# Side-chain replacements in a minibinder for archaeal HPr

The target is HPr, the phosphocarrier protein of the phosphotransferase system, from Archaea.

Target sequence: MKTLKVKVSNRSGLHARPAAVFVQTARKFKSRITVRKLDKAADSKNILQLLALGVDMGDEIEIVAEGPDEEEAIAELGKLLTEVLPSIDK

Starting binder sequence: PSMEEDLVERLRKAKNDKEVKRVLREVFEKHIFSRLTPKIRRIVLDSLDTWVQYFNKAKEHYKREELIEKFARVLAKAWMRAVAESQ

Here is the predicted structure of the unmutated complex.
Amino acid sequence: MKTLKVKVSNRSGLHARPAAVFVQTARKFKSRITVRKLDKAADSKNILQLLALGVDMGDEIEIVAEGPDEEEAIAELGKLLTEVLPSIDK
Amino acid sequence: PSMEEDLVERLRKAKNDKEVKRVLREVFEKHIFSRLTPKIRRIVLDSLDTWVQYFNKAKEHYKREELIEKFARVLAKAWMRAVAESQ
Repeated sequence: MKTLKVKVSNRSGLHARPAAVFVQTARKFKSRITVRKLDKAADSKNILQLLALGVDMGDEIEIVAEGPDEEEAIAELGKLLTEVLPSIDK
Repeated sequence: PSMEEDLVERLRKAKNDKEVKRVLREVFEKHIFSRLTPKIRRIVLDSLDTWVQYFNKAKEHYKREELIEKFARVLAKAWMRAVAESQ
């Protein structure tokens, strides 16, 4: 099991196209990947659960990956949140 | 009925993607169109095909009735954010 805490810094948070990109990226991995915000959680591979989580810019989330590719999943989703999404969603 | 309830009721009757999109457009026009700026109206209308894609992708996670309920809630919240941005 690998976890990562990230403060979301792209303008749209995990709404609209950034949410779709996040889900698409997460689905590349075999691991079970959960996004947590406070006392709520979403399956990272389920667009409706992720959108319902209501992750806005400035929110802290925790990504929890458990499976054979958990380290790669955390690394790529971390880069997506800290580098890619902030550069393309201003 | 509320916009969310109207979405649920109408989506239960939709049989294909064309009908789903028609429901989205009809509910949008009935409940929120007049409350949006012209710019935001265009953005929401341009997003309808994407919302149909979200509906279809979510089918793998839910049986139809639960899908409709969860989708309607998420969409209604997104449209109310558009209303807030128009004020």

All structures and binding outcomes described here are computational predictions, and none has been measured.

## 1. Positions 67 and 71

The starting binder, the first template, receives phenylalanine in place of Leu67 and isoleucine in place of Phe71. Together they are predicted to destabilize the complex greatly. In the template, Phe71 rests against target Leu48, which Leu67 only grazes. The variant has no reliably modelled binding mode, and neither replacement can be blamed alone.

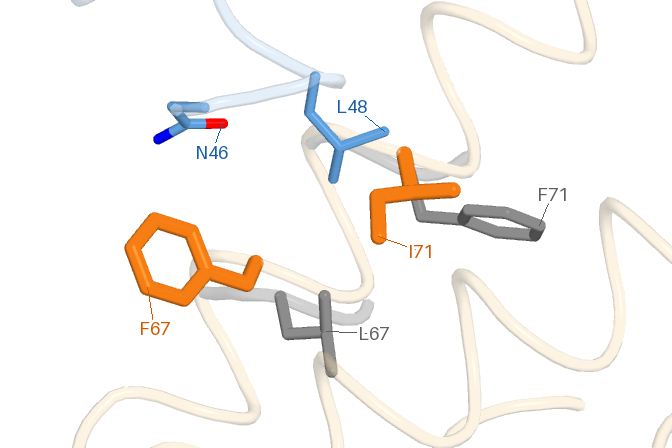
Phenylalanine in place of Leu67 and isoleucine in place of Phe71, overlaid on the template, with old side chains gray, new ones orange, and target Asn46 and Leu48 blue. In every panel, a dashed line is a polar contact in that particular model; some don't hold up in repeat predictions, and the text doesn't count them.

## 2. Position 54

Glycine in place of binder Tyr54 is predicted to destabilize the complex severely. The tyrosine hydrogen-bonds to the backbone of target Ala16 and lies against target Ile47 and Leu51. Glycine offers neither ring nor hydroxyl and may loosen helix 3, which could explain why no dependable pose emerges.

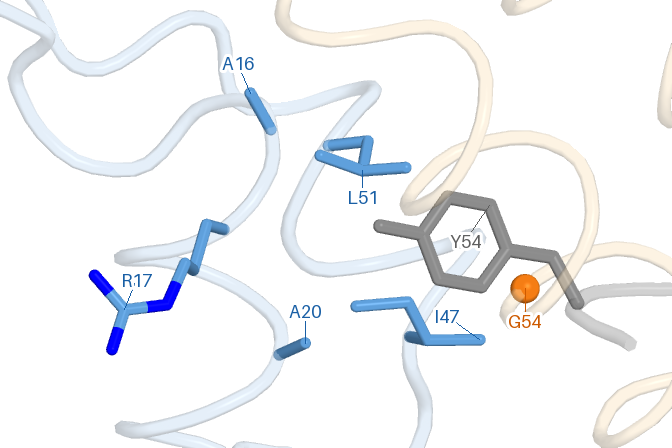
Glycine in place of Tyr54, with target Ala16, Ile47 and Leu51.

## 3. Position 54

Glutamine in place of binder Tyr54 also brings a large predicted destabilization, leaving the binder's placement uncertain. Although glutamine can form hydrogen bonds, its flexible, polar side chain probably cannot cover target Ile47 and Leu51 as an aromatic ring does.

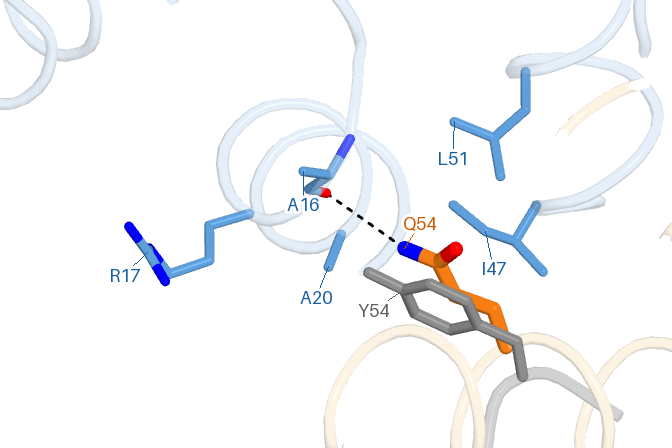
Glutamine in place of Tyr54, with target Ala16, Ile47 and Leu51.

## 4. Position 71

With methionine in place of binder Phe71, the complex is predicted to be far less stable. The ring's contact with target Leu48 is given up, and no convincing arrangement is found. Since methionine is also nonpolar, the shape and rigidity of phenylalanine appear to matter.

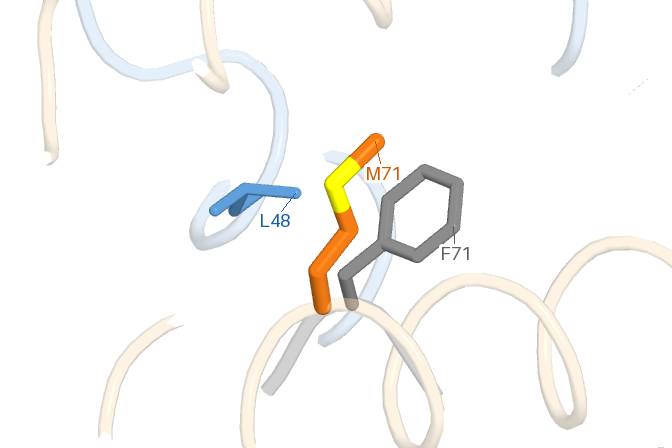
Methionine in place of Phe71, with target Leu48.

## 5. Position 81

Glutamate in place of binder Arg81 is predicted to destabilize the complex sharply. The arginine only brushes target His15, and the variant cannot be positioned with confidence. So marginal a contact does not explain so large an effect.

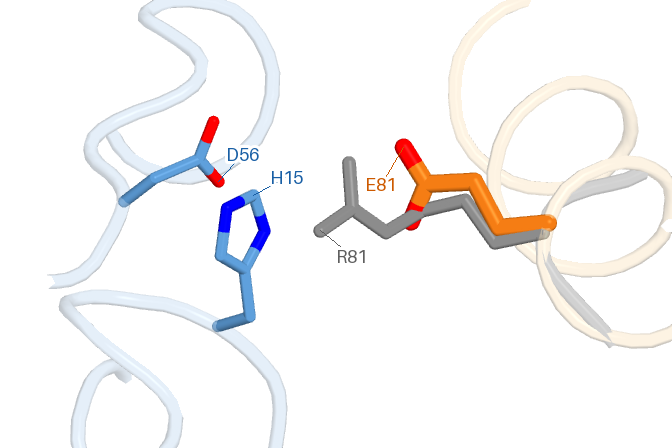
Glutamate in place of Arg81, overlaid on the template, with target His15 and Asp56.

## 6. Positions 60 and 61

Alanine in place of binder Glu60 and asparagine in place of His61 leave predicted stability essentially unchanged, and the template is kept. Position 60 loses its salt bridge to target Arg27. Position 61 stays against target Asn46 but loses its hydrogen bond to the backbone of target Lys45. A new contact between binder Val74 and target Leu48 may partly compensate.

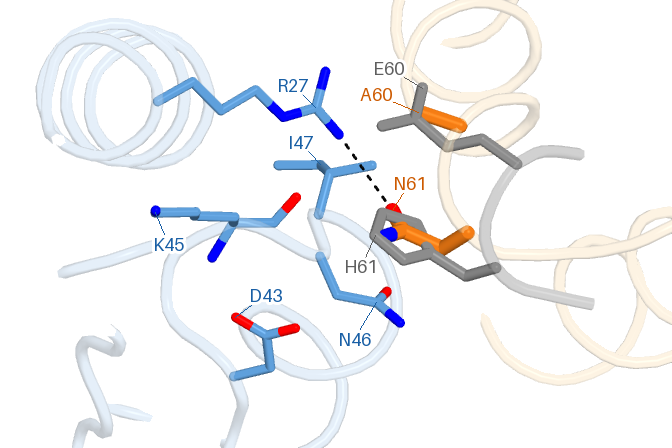
Alanine in place of Glu60 and asparagine in place of His61, with target Arg27, Lys45 and Asn46.

## 7. Position 57

Methionine in place of binder Lys57 is predicted to stabilize the complex greatly, and this variant becomes the template. The lysine has no persistent partner, whereas methionine settles against target Val23, Arg27 and Ile47, with a backbone hydrogen bond to Arg27. An uncharged, flexible chain on helix 3 probably suits this largely nonpolar patch, where burying a charge would be costly.

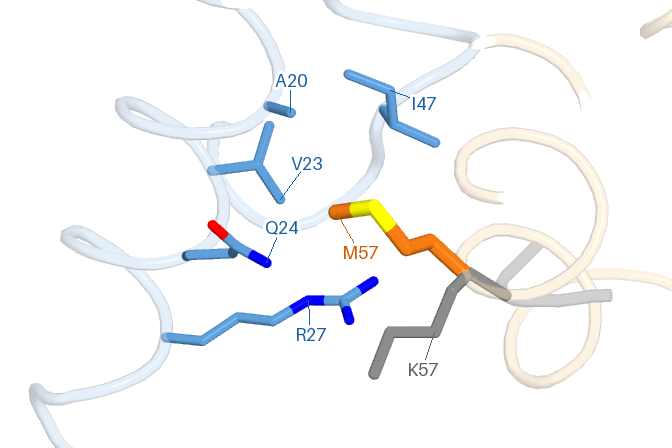
Methionine in place of Lys57, with target Val23, Arg27 and Ile47.

## 8. Positions 28 and 81

Alanine in place of binder Phe28 and glutamate in place of Arg81 are together predicted to stabilize the complex, and both are carried forward. Position 28, in helix 2, has no lasting target contact before or after. In the outgoing template, Arg81 hydrogen-bonds to target His15 and pairs with target Asp56, and glutamate keeps neither interaction.

The contacts do not explain the gain. The contrast with round 5 suggests that the effect of Glu81 depends on the rest of the binder.

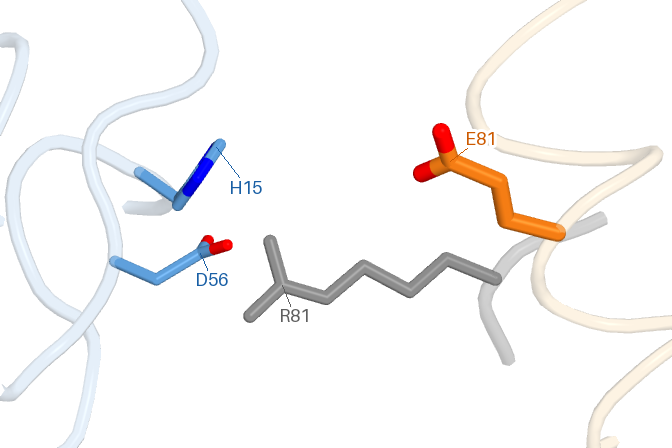
Glutamate in place of Arg81, with target His15 and Asp56.

## 9. Position 53

Glutamate in place of binder Gln53 is predicted to destabilize the complex strongly. The glutamine skims target Ala20 and Gln24, while the glutamate forms a salt bridge with target Arg17. That apparently favorable exchange leaves the loss unexplained, though stripping water from a charge can cost more than an ion pair returns.

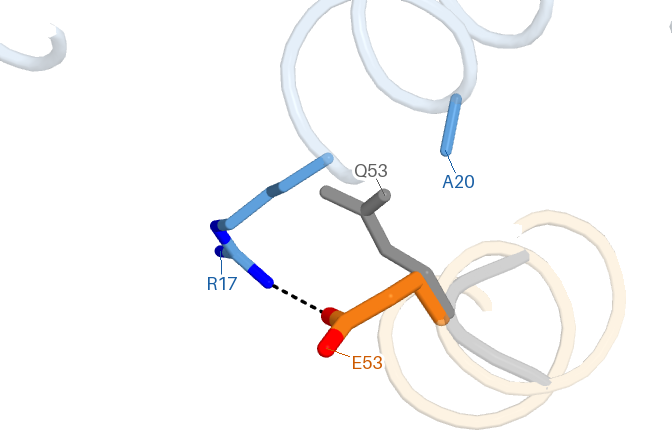
Glutamate in place of Gln53, with the template superposed, beside target Arg17 and Ala20.

## 10. Positions 57 and 62

This round puts glutamate in place of binder Met57 and glutamine in place of Tyr62, and predicted stability falls steeply. In the template, Met57 covers target Ala20, Val23 and Ile47, while the loop residue Tyr62 hydrogen-bonds to target Asn46 and leans on target Leu48. The variant has no trustworthy pose, and lost nonpolar packing at either position could be responsible.

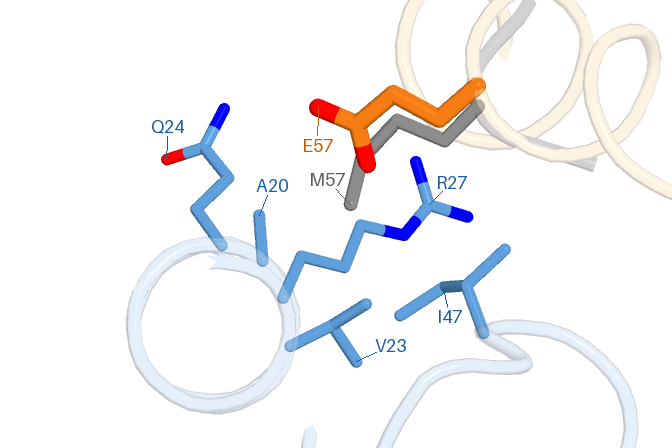
Glutamate in place of Met57, overlaid on the template, with target Ala20, Val23, Arg27 and Ile47.

## 11. Positions 53 and 60

Valine in place of binder Gln53, combined with methionine in place of Glu60, is predicted to destabilize the complex greatly. No clear binding mode remains. Methionine cannot reproduce the salt bridge to target Arg27, and valine, replacing a residue with only glancing contacts, is a poorer helix former. Their effects cannot be separated here.

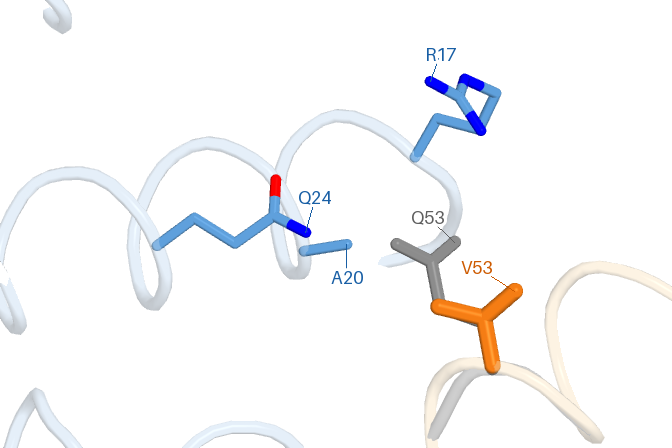
Valine in place of Gln53, overlaid on the template, with target Arg17, Ala20 and Gln24.

## 12. Positions 54 and 58

With phenylalanine in place of binder Tyr54 and leucine in place of Ala58, the modelled complex is much less stable and its geometry is uncertain. Phenylalanine lacks the hydroxyl needed to bond to the backbone of target Ala16. Leucine may crowd target Leu48, against which the small alanine fits. Either replacement, or both, could account for the loss.

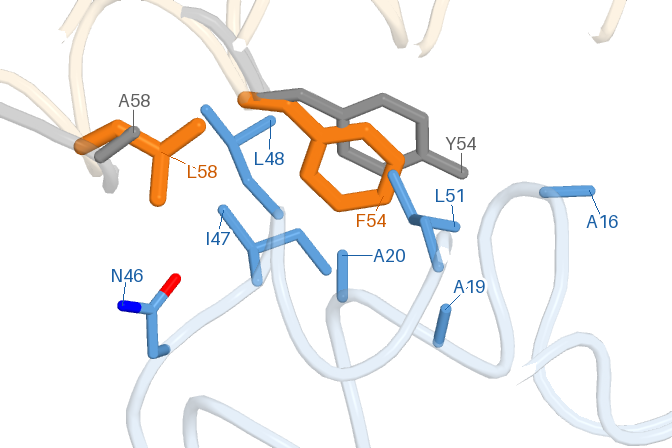
Phenylalanine in place of Tyr54 and leucine in place of Ala58, overlaid on the template, with target Ala16, Ile47, Leu48 and Leu51.

## 13. Position 58

Valine in place of binder Ala58 is predicted to destabilize the complex severely. The binder adopts a different pose, in which position 58 leaves target Leu48 and only just reaches target Gln24. The original arrangement seems to have little room beyond a methyl group.

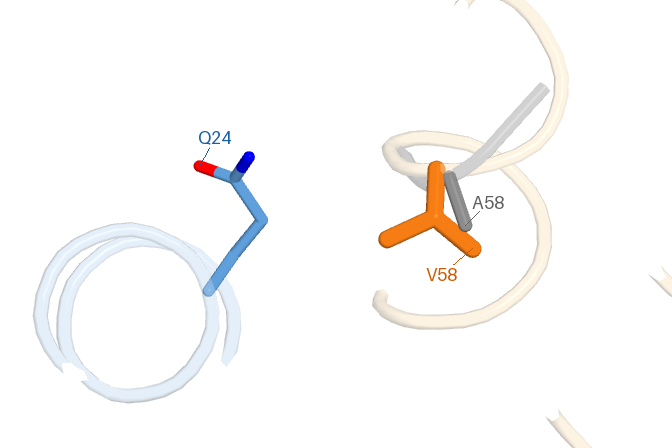
Valine in place of Ala58, with the template superposed, beside target Gln24.

## 14. Position 62

For valine in place of binder Tyr62, the prediction is a large destabilization. The hydrogen bond to target Asn46 disappears, and packing against target Asn46 and Leu48 dwindles to a light touch. Valine is probably too short to reach from the loop, and a new contact between binder His61 and target Arg27 does not make up the difference.

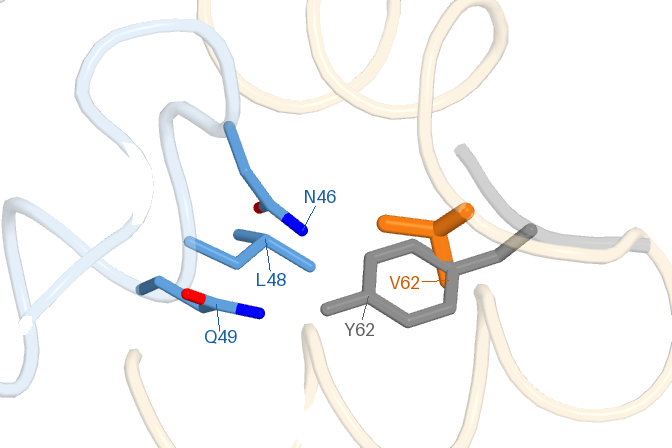
Valine in place of Tyr62, with target Asn46, Leu48 and Gln49.

## 15. Position 58

Tryptophan in place of binder Ala58 is predicted to destabilize the complex greatly, with no reliable docking arrangement. Its bulky ring system presumably cannot fit where alanine meets target Leu48, consistent with the valine and leucine variants.

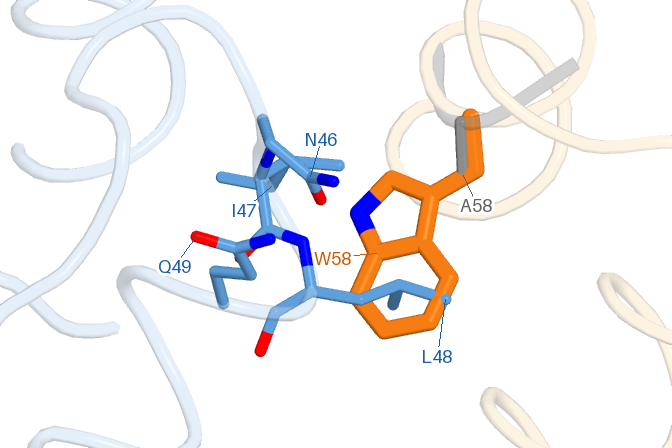
Tryptophan in place of Ala58, overlaid on the template, with target Asn46, Ile47 and Leu48.

## 16. Position 50

Phenylalanine in place of binder Thr50 makes the computed complex far less stable. The threonine, on helix 3, sits against target Ala16. The variant's placement is unresolved, but a large ring here may hold the helix away from the target.

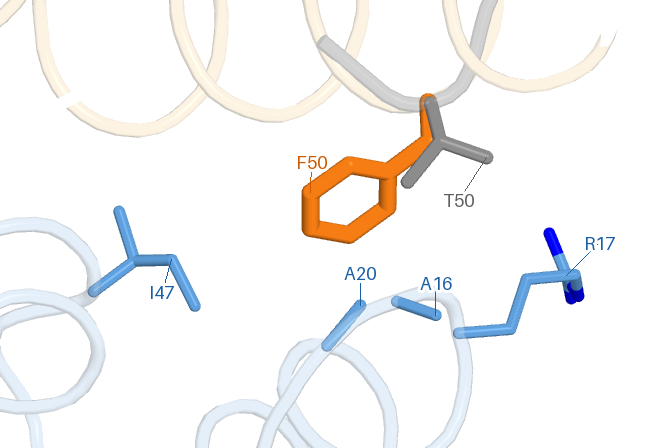
Phenylalanine in place of Thr50, overlaid on the template, with target Ala16, Arg17 and Ala20.

## 17. Position 61

Asparagine in place of binder His61 is predicted to stabilize the complex and enters the template. It retains the hydrogen bond to the backbone of target Lys45 and the contact with target Asn46, and adds a hydrogen bond to target Arg27. Binder Glu60 now also lies against that arginine.

The compact amide seems well suited to linking these polar groups. In round 6, the removal of Glu60 may have masked this benefit, although the template also differs.

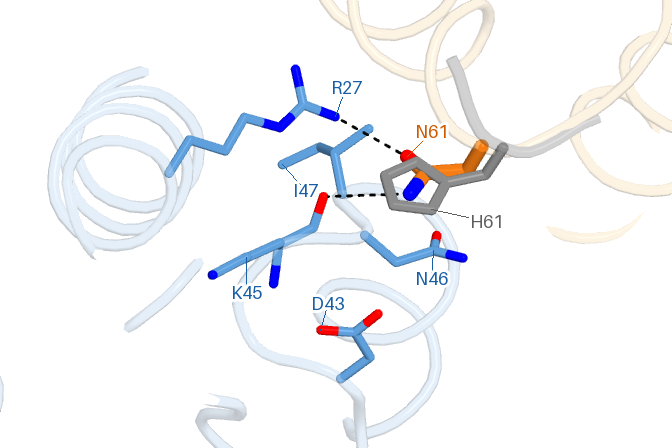
Asparagine in place of His61, with target Arg27, Lys45 and Asn46.

## 18. Position 61

Isoleucine in place of binder Asn61 is predicted to destabilize the complex. Contact with target Asn46 survives, but the hydrogen bonds to target Arg27 and Lys45 vanish, as does the packing of binder Glu60 against Arg27. Nonpolar bulk appears a poor substitute for hydrogen bonding here.

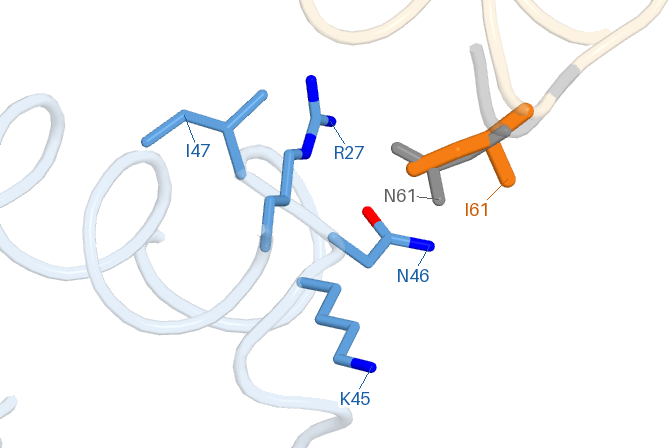
Isoleucine in place of Asn61, with target Arg27, Lys45 and Asn46.

## 19. Position 60

Lysine in place of binder Glu60 causes a large drop in predicted stability. The salt bridge and packing with target Arg27 are lost, and lysine finds no lasting partner. Repulsion between positive charges is a likely contributor, since the variant with neutral alanine in round 6 is tolerated, albeit in another background.

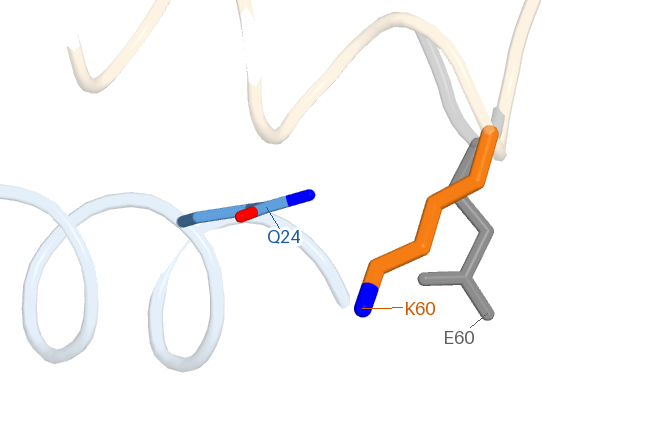
Lysine in place of Glu60, with the template superposed, beside target Gln24.

## What the predictions favor

The best design of the series is the template from round 17, which differs from the start by Ala28, Met57, Asn61 and Glu81. Its interface is modelled with confidence, and its complex is predicted to be far more stable than the starting one.

Final binder sequence: PSMEEDLVERLRKAKNDKEVKRVLREVAEKHIFSRLTPKIRRIVLDSLDTWVQYFNMAKENYKREELIEKFARVLAKAWMEAVAESQ

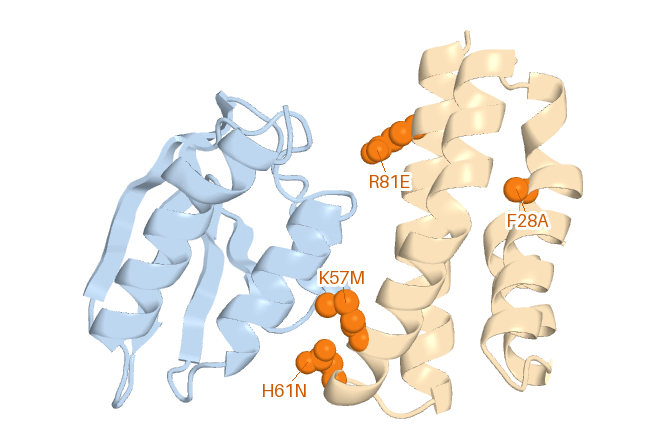
The whole final complex, with the target pale blue, the binder pale orange and the side chains that differ from the start as orange spheres.

The predictions favor closely fitted nonpolar packing from helices 3 and 4 and the loop between them. Binder Met57 covers target Ala20, Val23 and Ile47, while binder Trp51 and Val74, neither varied here, meet target Leu51. Around target Leu48, the preferred binder residues are a small alanine at 58 and aromatic rings at 62 and 71. Binder Tyr54 and Tyr62 combine packing with hydrogen bonds, to the target's Ala16 backbone and Asn46 respectively.

Near target Arg27, the favored binder residues are an acidic one at 60 and a compact amide at 61 that also reaches the backbone of target Lys45. Binder Ala28 and Glu81 are supported only as a pair, with no evident role at the interface.

The predictions argue against enlarging binder positions 50 and 58, removing the rings at 54, 62 or 71, and placing a charge at 57, a positive charge at 60 or a nonpolar residue at 61. They also disfavor glutamate at 53, where a new salt bridge accompanies a much less stable modelled complex.